The target is an Lrp/AsnC family transcriptional regulator from an unclassified Microbacterium.

Target sequence: MRAPRADAAAARVIRDIRVRLDSAALGYPLQGIIKVRMRNHTPQNVRDLYDALAAIPHALQVFHVAGVDDFLVHVAVPSAEALRDTVLRHITVHPAVRSTETQLVFELRDGSGLLPVD

Starting nanobody, numbered sequentially along the chain: QVQLVESGGGLVQPGGSLRLSCAASGFISSIDLMAWFRQAPGKEREGVSWLIIDGDITTYVDSVKDRFTISRHNANNTVYLQMNMLKPEDTAIYYCAAAELDEFGNRRDEFDYWGQGTQVTVSS

This is the structural model for those sequences.
């Protein structure tokens, strides 16, 4: 008797199950959002920068957005000095980056989500 | 105010080397980032290499990585671009640029100061 194939279970609405961790308890009490504006918007440059931003240490997520900015990089870091070092080493000096702006996150709160409650 | 003067351009054969210099003068204590840009005929200006003064953080565009080296000499406020294994596609006017960064290391706009450029020509 063979075990059920894993690919049949993977077709479900649930993609995976993940643990939510408190970043402050892990030693990353400071969060920031770095707004990134590209110099040139070729498809190759967009893909290359997106991949580079997603690989940044301390990056929680990267949004590719419409508007004046092209990406938002959400990070969690141990200190303001670490935030500055992250921006400098990985974003400010990147060849595809025209300009950046950093906003500190005072509080992050989960929204209601997509599933009904009650 | 900051002034930037490039030098060291010239004509060189493919595979050759040149070293560009960018001498900075004026109120240079406010400069956090220096960079080299280039503009080939009929093309837009592109970044080549970047140097963060504090910590000597350097970055290169992929097309020049492992061939070009950016460095600085603190005593004379000069940034260098050592260009090795030069190719015809490296032919361009090379510009030195400098910027101030904010407290988070952001460059909020383009570079604040630019040199007048030095010509590099790579041809047989």

All structures here are computed rather than measured, so read every effect on binding as a prediction.

The starting nanobody is the reference, and the first variant is Ile57Leu+Gly105His. Ile57 in CDR2 rests against the target's Arg89, while Gly105 in CDR3 hydrogen-bonds through its backbone to the target's helical Thr92. Predicted affinity decreases sharply. The variant cannot be placed on the target with confidence, so there are no new contacts to read, and this pair alone doesn't tell us which swap is responsible.

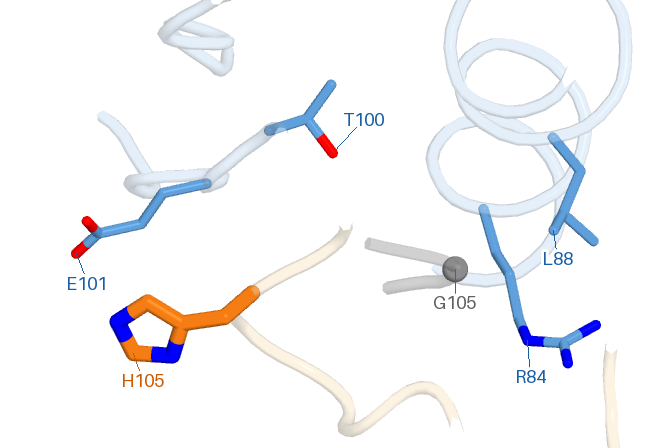
Gly105His, overlaid on the reference pose near target Arg84, Leu88, Thr100 and Glu101, with the old side chain gray, the new one orange and target residues blue. The close-ups each come from a single predicted structure, whose polar contacts are dashed; only those that persist from model to model count as bonds in the text.

Gly105Gln changes only that glycine, the one bonded to target Thr92. It is expected to be a much weaker binder, and again no reliable pose emerges. Glutamine has the same backbone bonding groups, so the likely trouble is that its side chain has no room, or that the loop needs a bend only glycine makes easily.

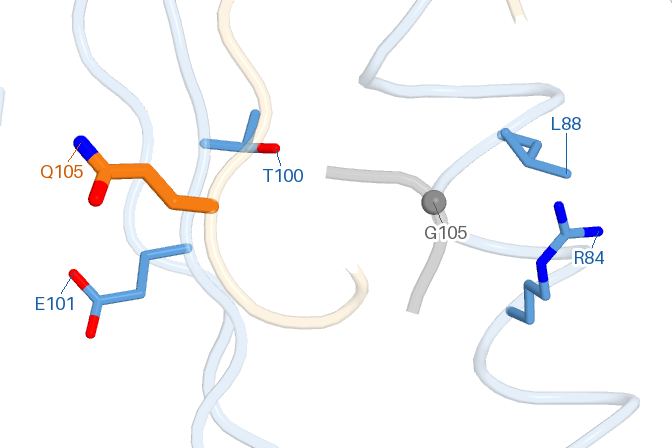
Gly105Gln, overlaid on the reference pose, with target Arg84, Leu88, Thr100 and Glu101.

Arg108Asn replaces a CDR3 arginine that forms a salt bridge with Glu101 on a target strand. The swap is predicted to be tolerated, with no real gain, and is not kept. Asn108 only grazes target Ser99, while the binder's Asp109 picks up a salt bridge with target Arg98. The new ion pair may offset the lost one, or the original may contribute little.

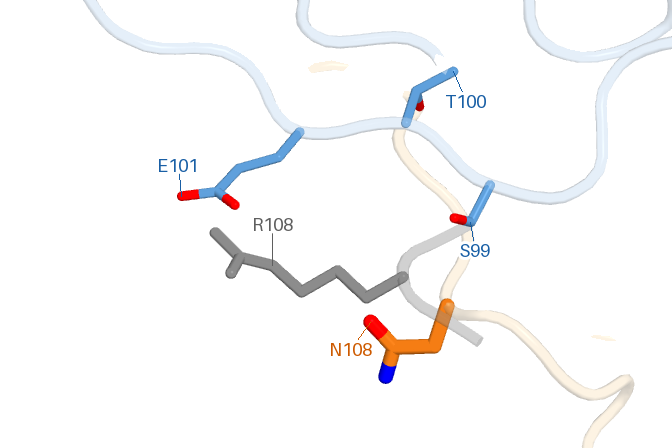
Arg108Asn with target Ser99, Thr100 and Glu101.

Gly105Asp puts a short, acidic side chain where the binder's backbone meets target Thr92. Computed binding goes down steeply, and the modelled pose is uncertain. With neutral glutamine faring just as poorly, having a side chain here probably matters more than its charge.

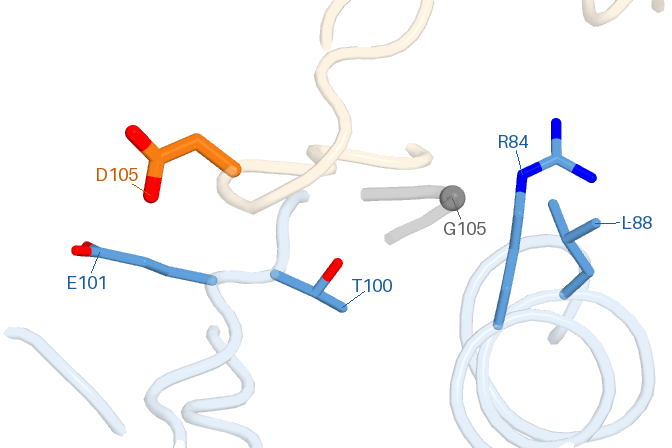
Gly105Asp, overlaid on the reference pose, with target Arg84, Leu88, Thr100 and Glu101.

Arg107Gly removes a well-connected CDR3 side chain. Arg107 hydrogen-bonds to the backbone of target Thr92, Val97 and Arg98 and pairs backbone to backbone with Thr100, though it also sits near the like charge of target Arg39. Predicted affinity decreases. Gly107 merely brushes target Thr92, Ser99 and Thr100, and the salt bridge to target Arg98 passes from the binder's Glu110 to Asp109. Even the backbone pairing goes, which suggests that the long side chain holds this stretch in place and is worth the nearby repulsion.

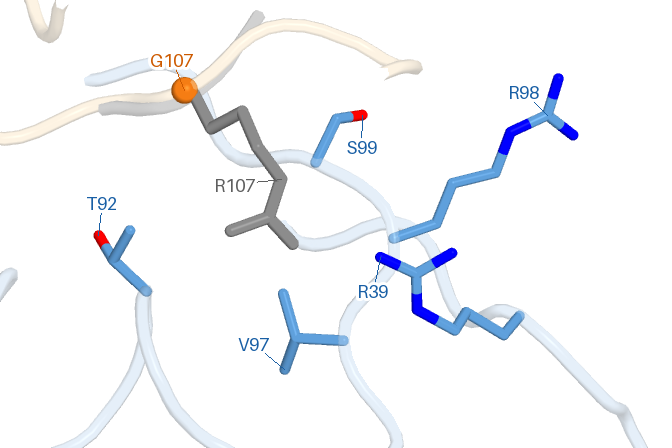
Arg107Gly with target Arg39, Thr92, Val97, Arg98 and Ser99.

Phe104Glu swaps out a CDR3 ring that lies against the target's Leu83, Thr102 and Leu104, bridging a helix and a strand. This is predicted to be damaging. Glu104 keeps the Thr102 contact but loses both leucines, as you might expect when a carboxylate is offered to a greasy surface.

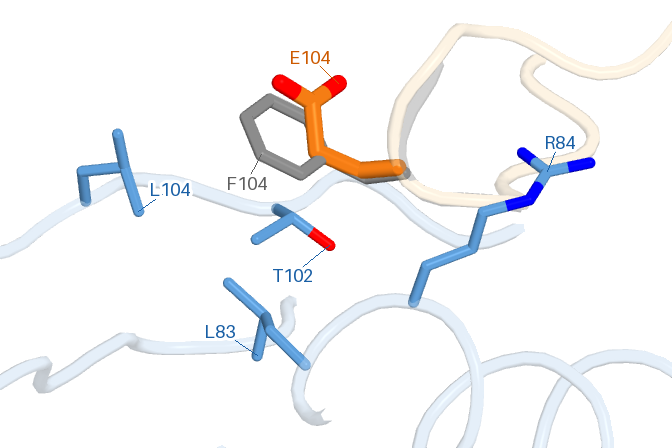
Phe104Glu with target Leu83, Arg84, Thr102 and Leu104.

Leu101Pro alters a CDR3 leucine that leans on target Thr92. The variant is expected to be a far weaker binder. Pro101 makes only glancing contact with target Arg84 and Leu88. In the framework, Phe37 loses target Arg39 and Val61 loses Pro95, while Trp50 in CDR2 loses Val93. In exchange, the binder's Asp32 forms a salt bridge with Arg84, its Ile52 meets Arg89 and its Arg107 settles against Thr92. Such widespread change suggests that proline's constrained backbone reshapes the loop and shifts the whole nanobody.

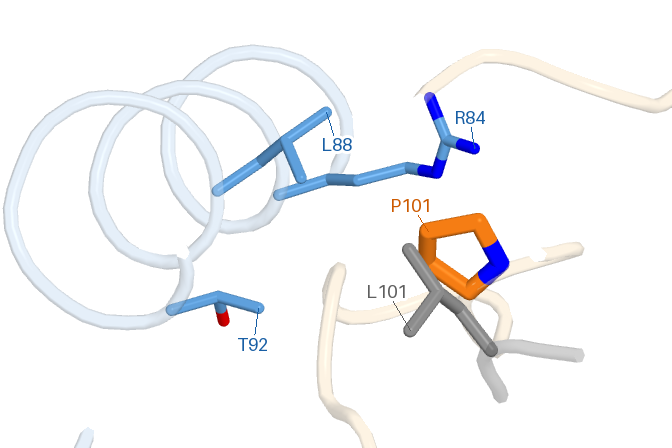
Leu101Pro with target Arg84, Leu88 and Thr92.

Phe104Ile+Arg108Asn changes both the ring on target Leu83, Thr102 and Leu104 and the arginine paired with target Glu101. Computed binding goes down. Ile104 still reaches Leu83 and Thr102 but not Leu104, Asn108 just skims Ser99, and the binder's Val61 leaves target Pro95. Since Arg108Asn alone makes little predicted difference, isoleucine is the likelier cause. It is hydrophobic, but apparently too short to cover the patch.

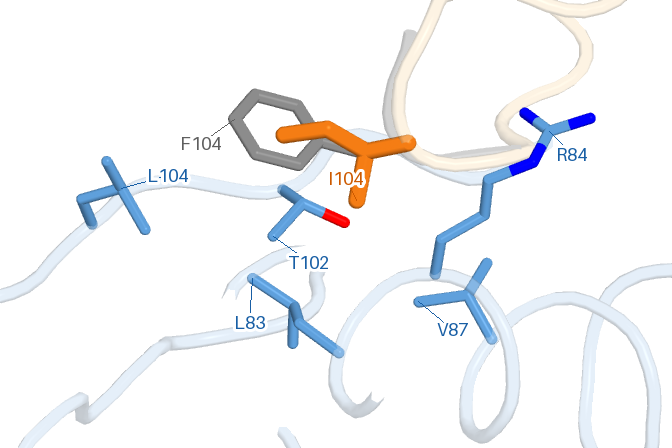
Phe104Ile with target Leu83, Arg84, Val87, Thr102 and Leu104.

Asn106Tyr replaces a CDR3 asparagine that hydrogen-bonds to target Thr100 and Thr102 and fits against Thr100 and Glu101. It is predicted to be severely damaging, and no dependable pose is found. A small amide suits these strand threonines, whereas a bulky ring probably cannot fit and make the same bonds.

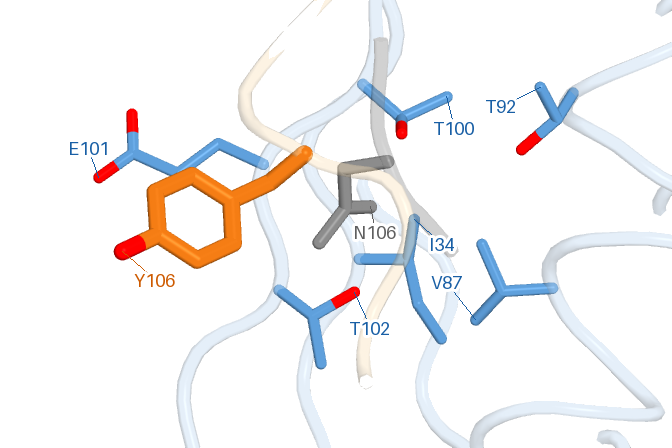
Asn106Tyr with target Ile34, Val87, Thr92, Thr100, Glu101 and Thr102.

Glu103Tyr+Asp109Gly replaces two lightly engaged acidic residues in CDR3. Glu103 grazes target Arg84, and Asp109 grazes target Arg98 and Ser99. Predicted affinity increases, and this variant becomes the reference. Tyr103 hydrogen-bonds to Arg84 through its backbone, while Gly109 stays in faint contact with Arg98 and Ser99. The new bond may help, as may extra freedom in the loop at position 109, but neither swap is tried alone, so the credit belongs to the pair.

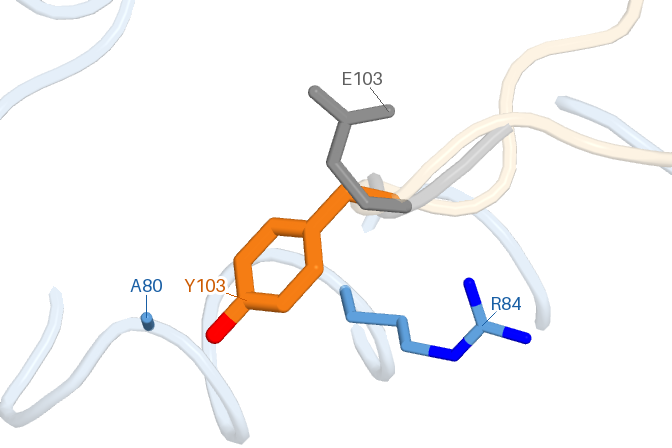
Glu103Tyr with target Ala80 and Arg84.

Asn106Lys, made on this new reference, changes the asparagine that nestles along target Thr100, Glu101 and Thr102 and bonds to both threonines. Computed binding goes down a long way, with no trustworthy pose. Target Glu101 might look like a partner for lysine, but as with tyrosine, the longer side chain probably doesn't fit this close polar site.

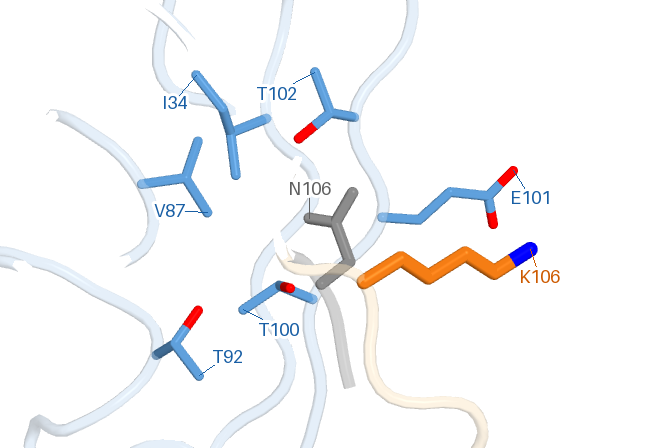
Asn106Lys with target Ile34, Val87, Thr92, Thr100, Glu101 and Thr102.

Phe104His+Gly105Asp changes neighbors in CDR3: the ring covering target Leu83, Thr102 and Leu104, and the glycine bonded to target Thr92. The result is expected to be a much weaker binder, and its placement is unresolved. Gly105Asp alone does the same to the starting design, so it could explain the whole drop, leaving the effect of histidine unknown.

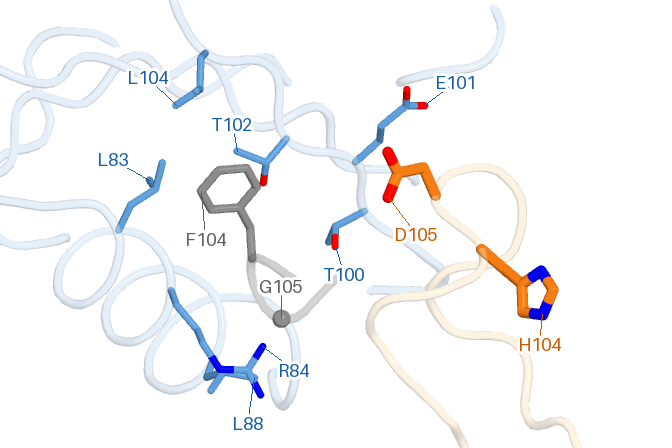
Phe104His+Gly105Asp, overlaid on the reference pose, with target Leu83, Arg84, Leu88, Thr100, Thr102 and Leu104.

Arg107Lys keeps the positive charge near target Arg39. In the current reference, Arg107 hydrogen-bonds to the backbone of target Val97 and Arg98 and pairs with the Thr100 backbone. The swap is predicted to be advantageous and is carried into the reference. Lys107 retains the Arg98 and Thr100 bonds, gives up Val97, and remains close to Arg39. The contacts don't explain the gain. Perhaps the slimmer lysine fits more easily while still providing the anchor that glycine lacks.

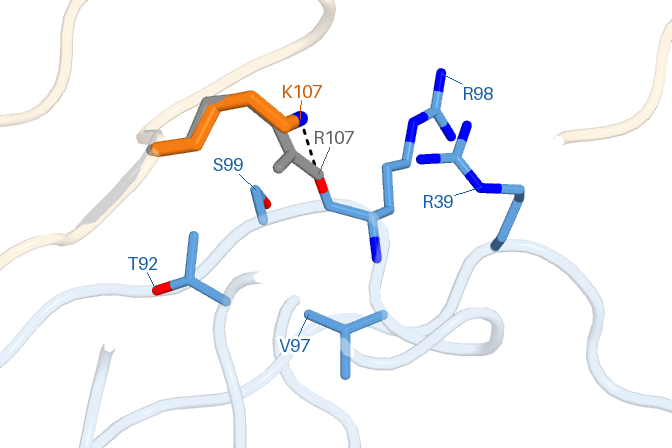
Arg107Lys with target Arg39, Thr92, Val97, Arg98 and Ser99.

Thr59Leu+Asn106Ser touches two loops. Thr59 in CDR2 sits against target Val93 and hydrogen-bonds to its backbone, while Asn106 bonds to target Thr100 and Thr102 and contacts Glu101. Predicted affinity decreases greatly. Leu59 still meets Val93 but has no hydroxyl for the bond. Ser106 keeps the bonds to both threonines and adds one to the Thr102 backbone, yet loses Glu101. The binder's Leu101 slides from target Thr92 to Leu88, and its Leu33 and Val61 gain contact with Val93 and Pro95, respectively. The lost bond or the shifted seating could be responsible, and the two swaps can't be separated.

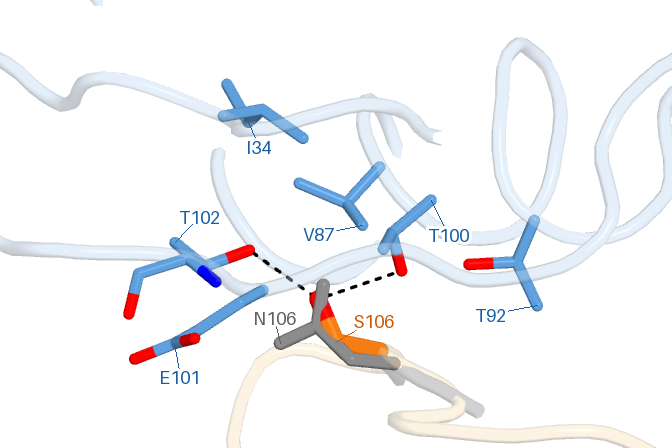
Asn106Ser with target Ile34, Val87, Thr92, Thr100, Glu101 and Thr102.

Gly109His adds a ring at a CDR3 position that only skims target Arg98 and Ser99. Computed binding goes down. His109 engages them no more closely, and the binder's Leu101 loses its hold on target Thr92. The effect may therefore be indirect, with the bulkier residue altering the loop's shape.

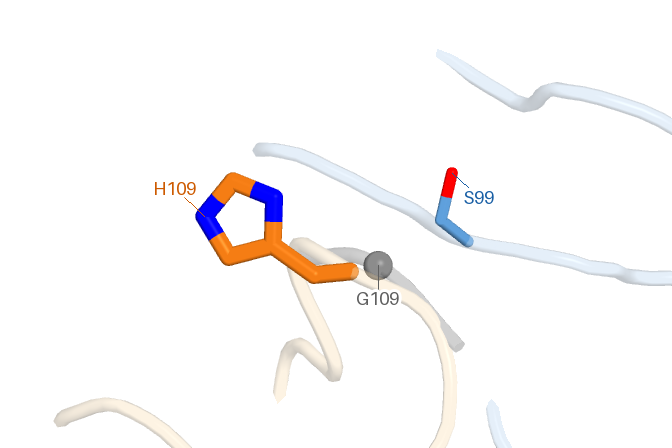
Gly109His with target Ser99.

Leu33Val+Phe104Thr shortens a CDR1 leucine that lightly touches target Thr92 and Val93, along with the ring on target Leu83, Thr102 and Leu104. This is predicted to be very damaging. Val33 has no consistent target contact, and Thr104 only brushes Arg84, Val87 and Thr102, although the binder's Val61 regains target Pro95. Uncovering the leucine patch fits the other losses at position 104, but Leu33Val may contribute too.

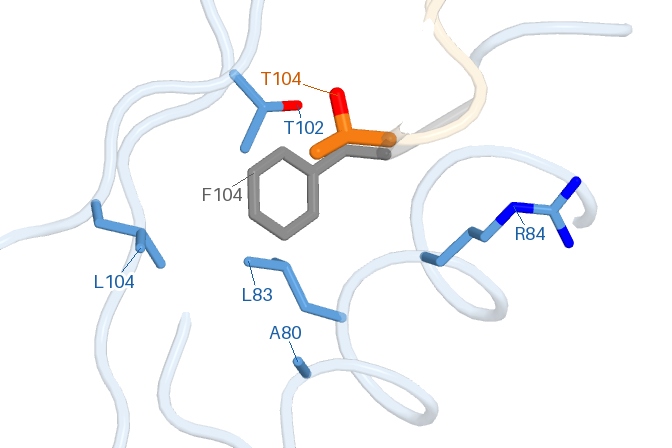
Phe104Thr with target Ala80, Leu83, Arg84, Thr102 and Leu104.

The best design overall carries Glu103Tyr+Asp109Gly+Arg107Lys. It has a confidently modelled interface and is expected to be a much stronger binder than the starting nanobody.

Final sequence: QVQLVESGGGLVQPGGSLRLSCAASGFISSIDLMAWFRQAPGKEREGVSWLIIDGDITTYVDSVKDRFTISRHNANNTVYLQMNMLKPEDTAIYYCAAAELDYFGNKRGEFDYWGQGTQVTVSS

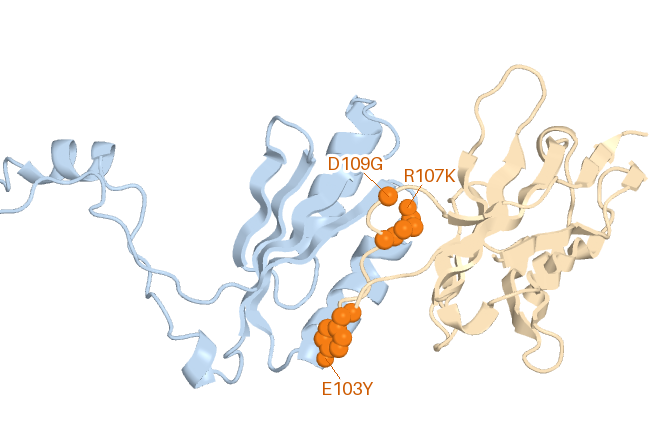
The final complex, with the target pale blue, the binder pale orange and the side chains that differ from the start as orange spheres.

For this target, the predictions favor a CDR3 that fits closely between the helical surface and the strand running from Arg98 to Thr102. Binder positions 104 to 107 carry the core. Position 104 does best with a large hydrophobic ring, phenylalanine, spanning target Leu83 and Leu104. Position 105 favors glycine, with its backbone bonded to target Thr92, and 106 favors asparagine against target Thr100 and Thr102. Position 107 favors a long side chain that can hydrogen-bond to the target backbone, with lysine ahead of arginine.

Around that core, the predictions favor leucine at binder position 101 and the combination of Tyr103 and Gly109, while the Arg108 salt bridge looks dispensable. The best design also sets Trp50, Ile52 and Thr59 against target Val93, Trp50 against Pro95, Ile57 against Arg89 and Phe37 against Arg39, and its Glu110 pairs with target Arg39 and Arg98. None of these supporting residues is swapped alone, so their individual worth is uncertain.

The modelled results argue against adding a side chain at binder position 105, longer or bulkier residues at 106, smaller or charged ones at 104, glycine at 107, proline at 101 and histidine at 109.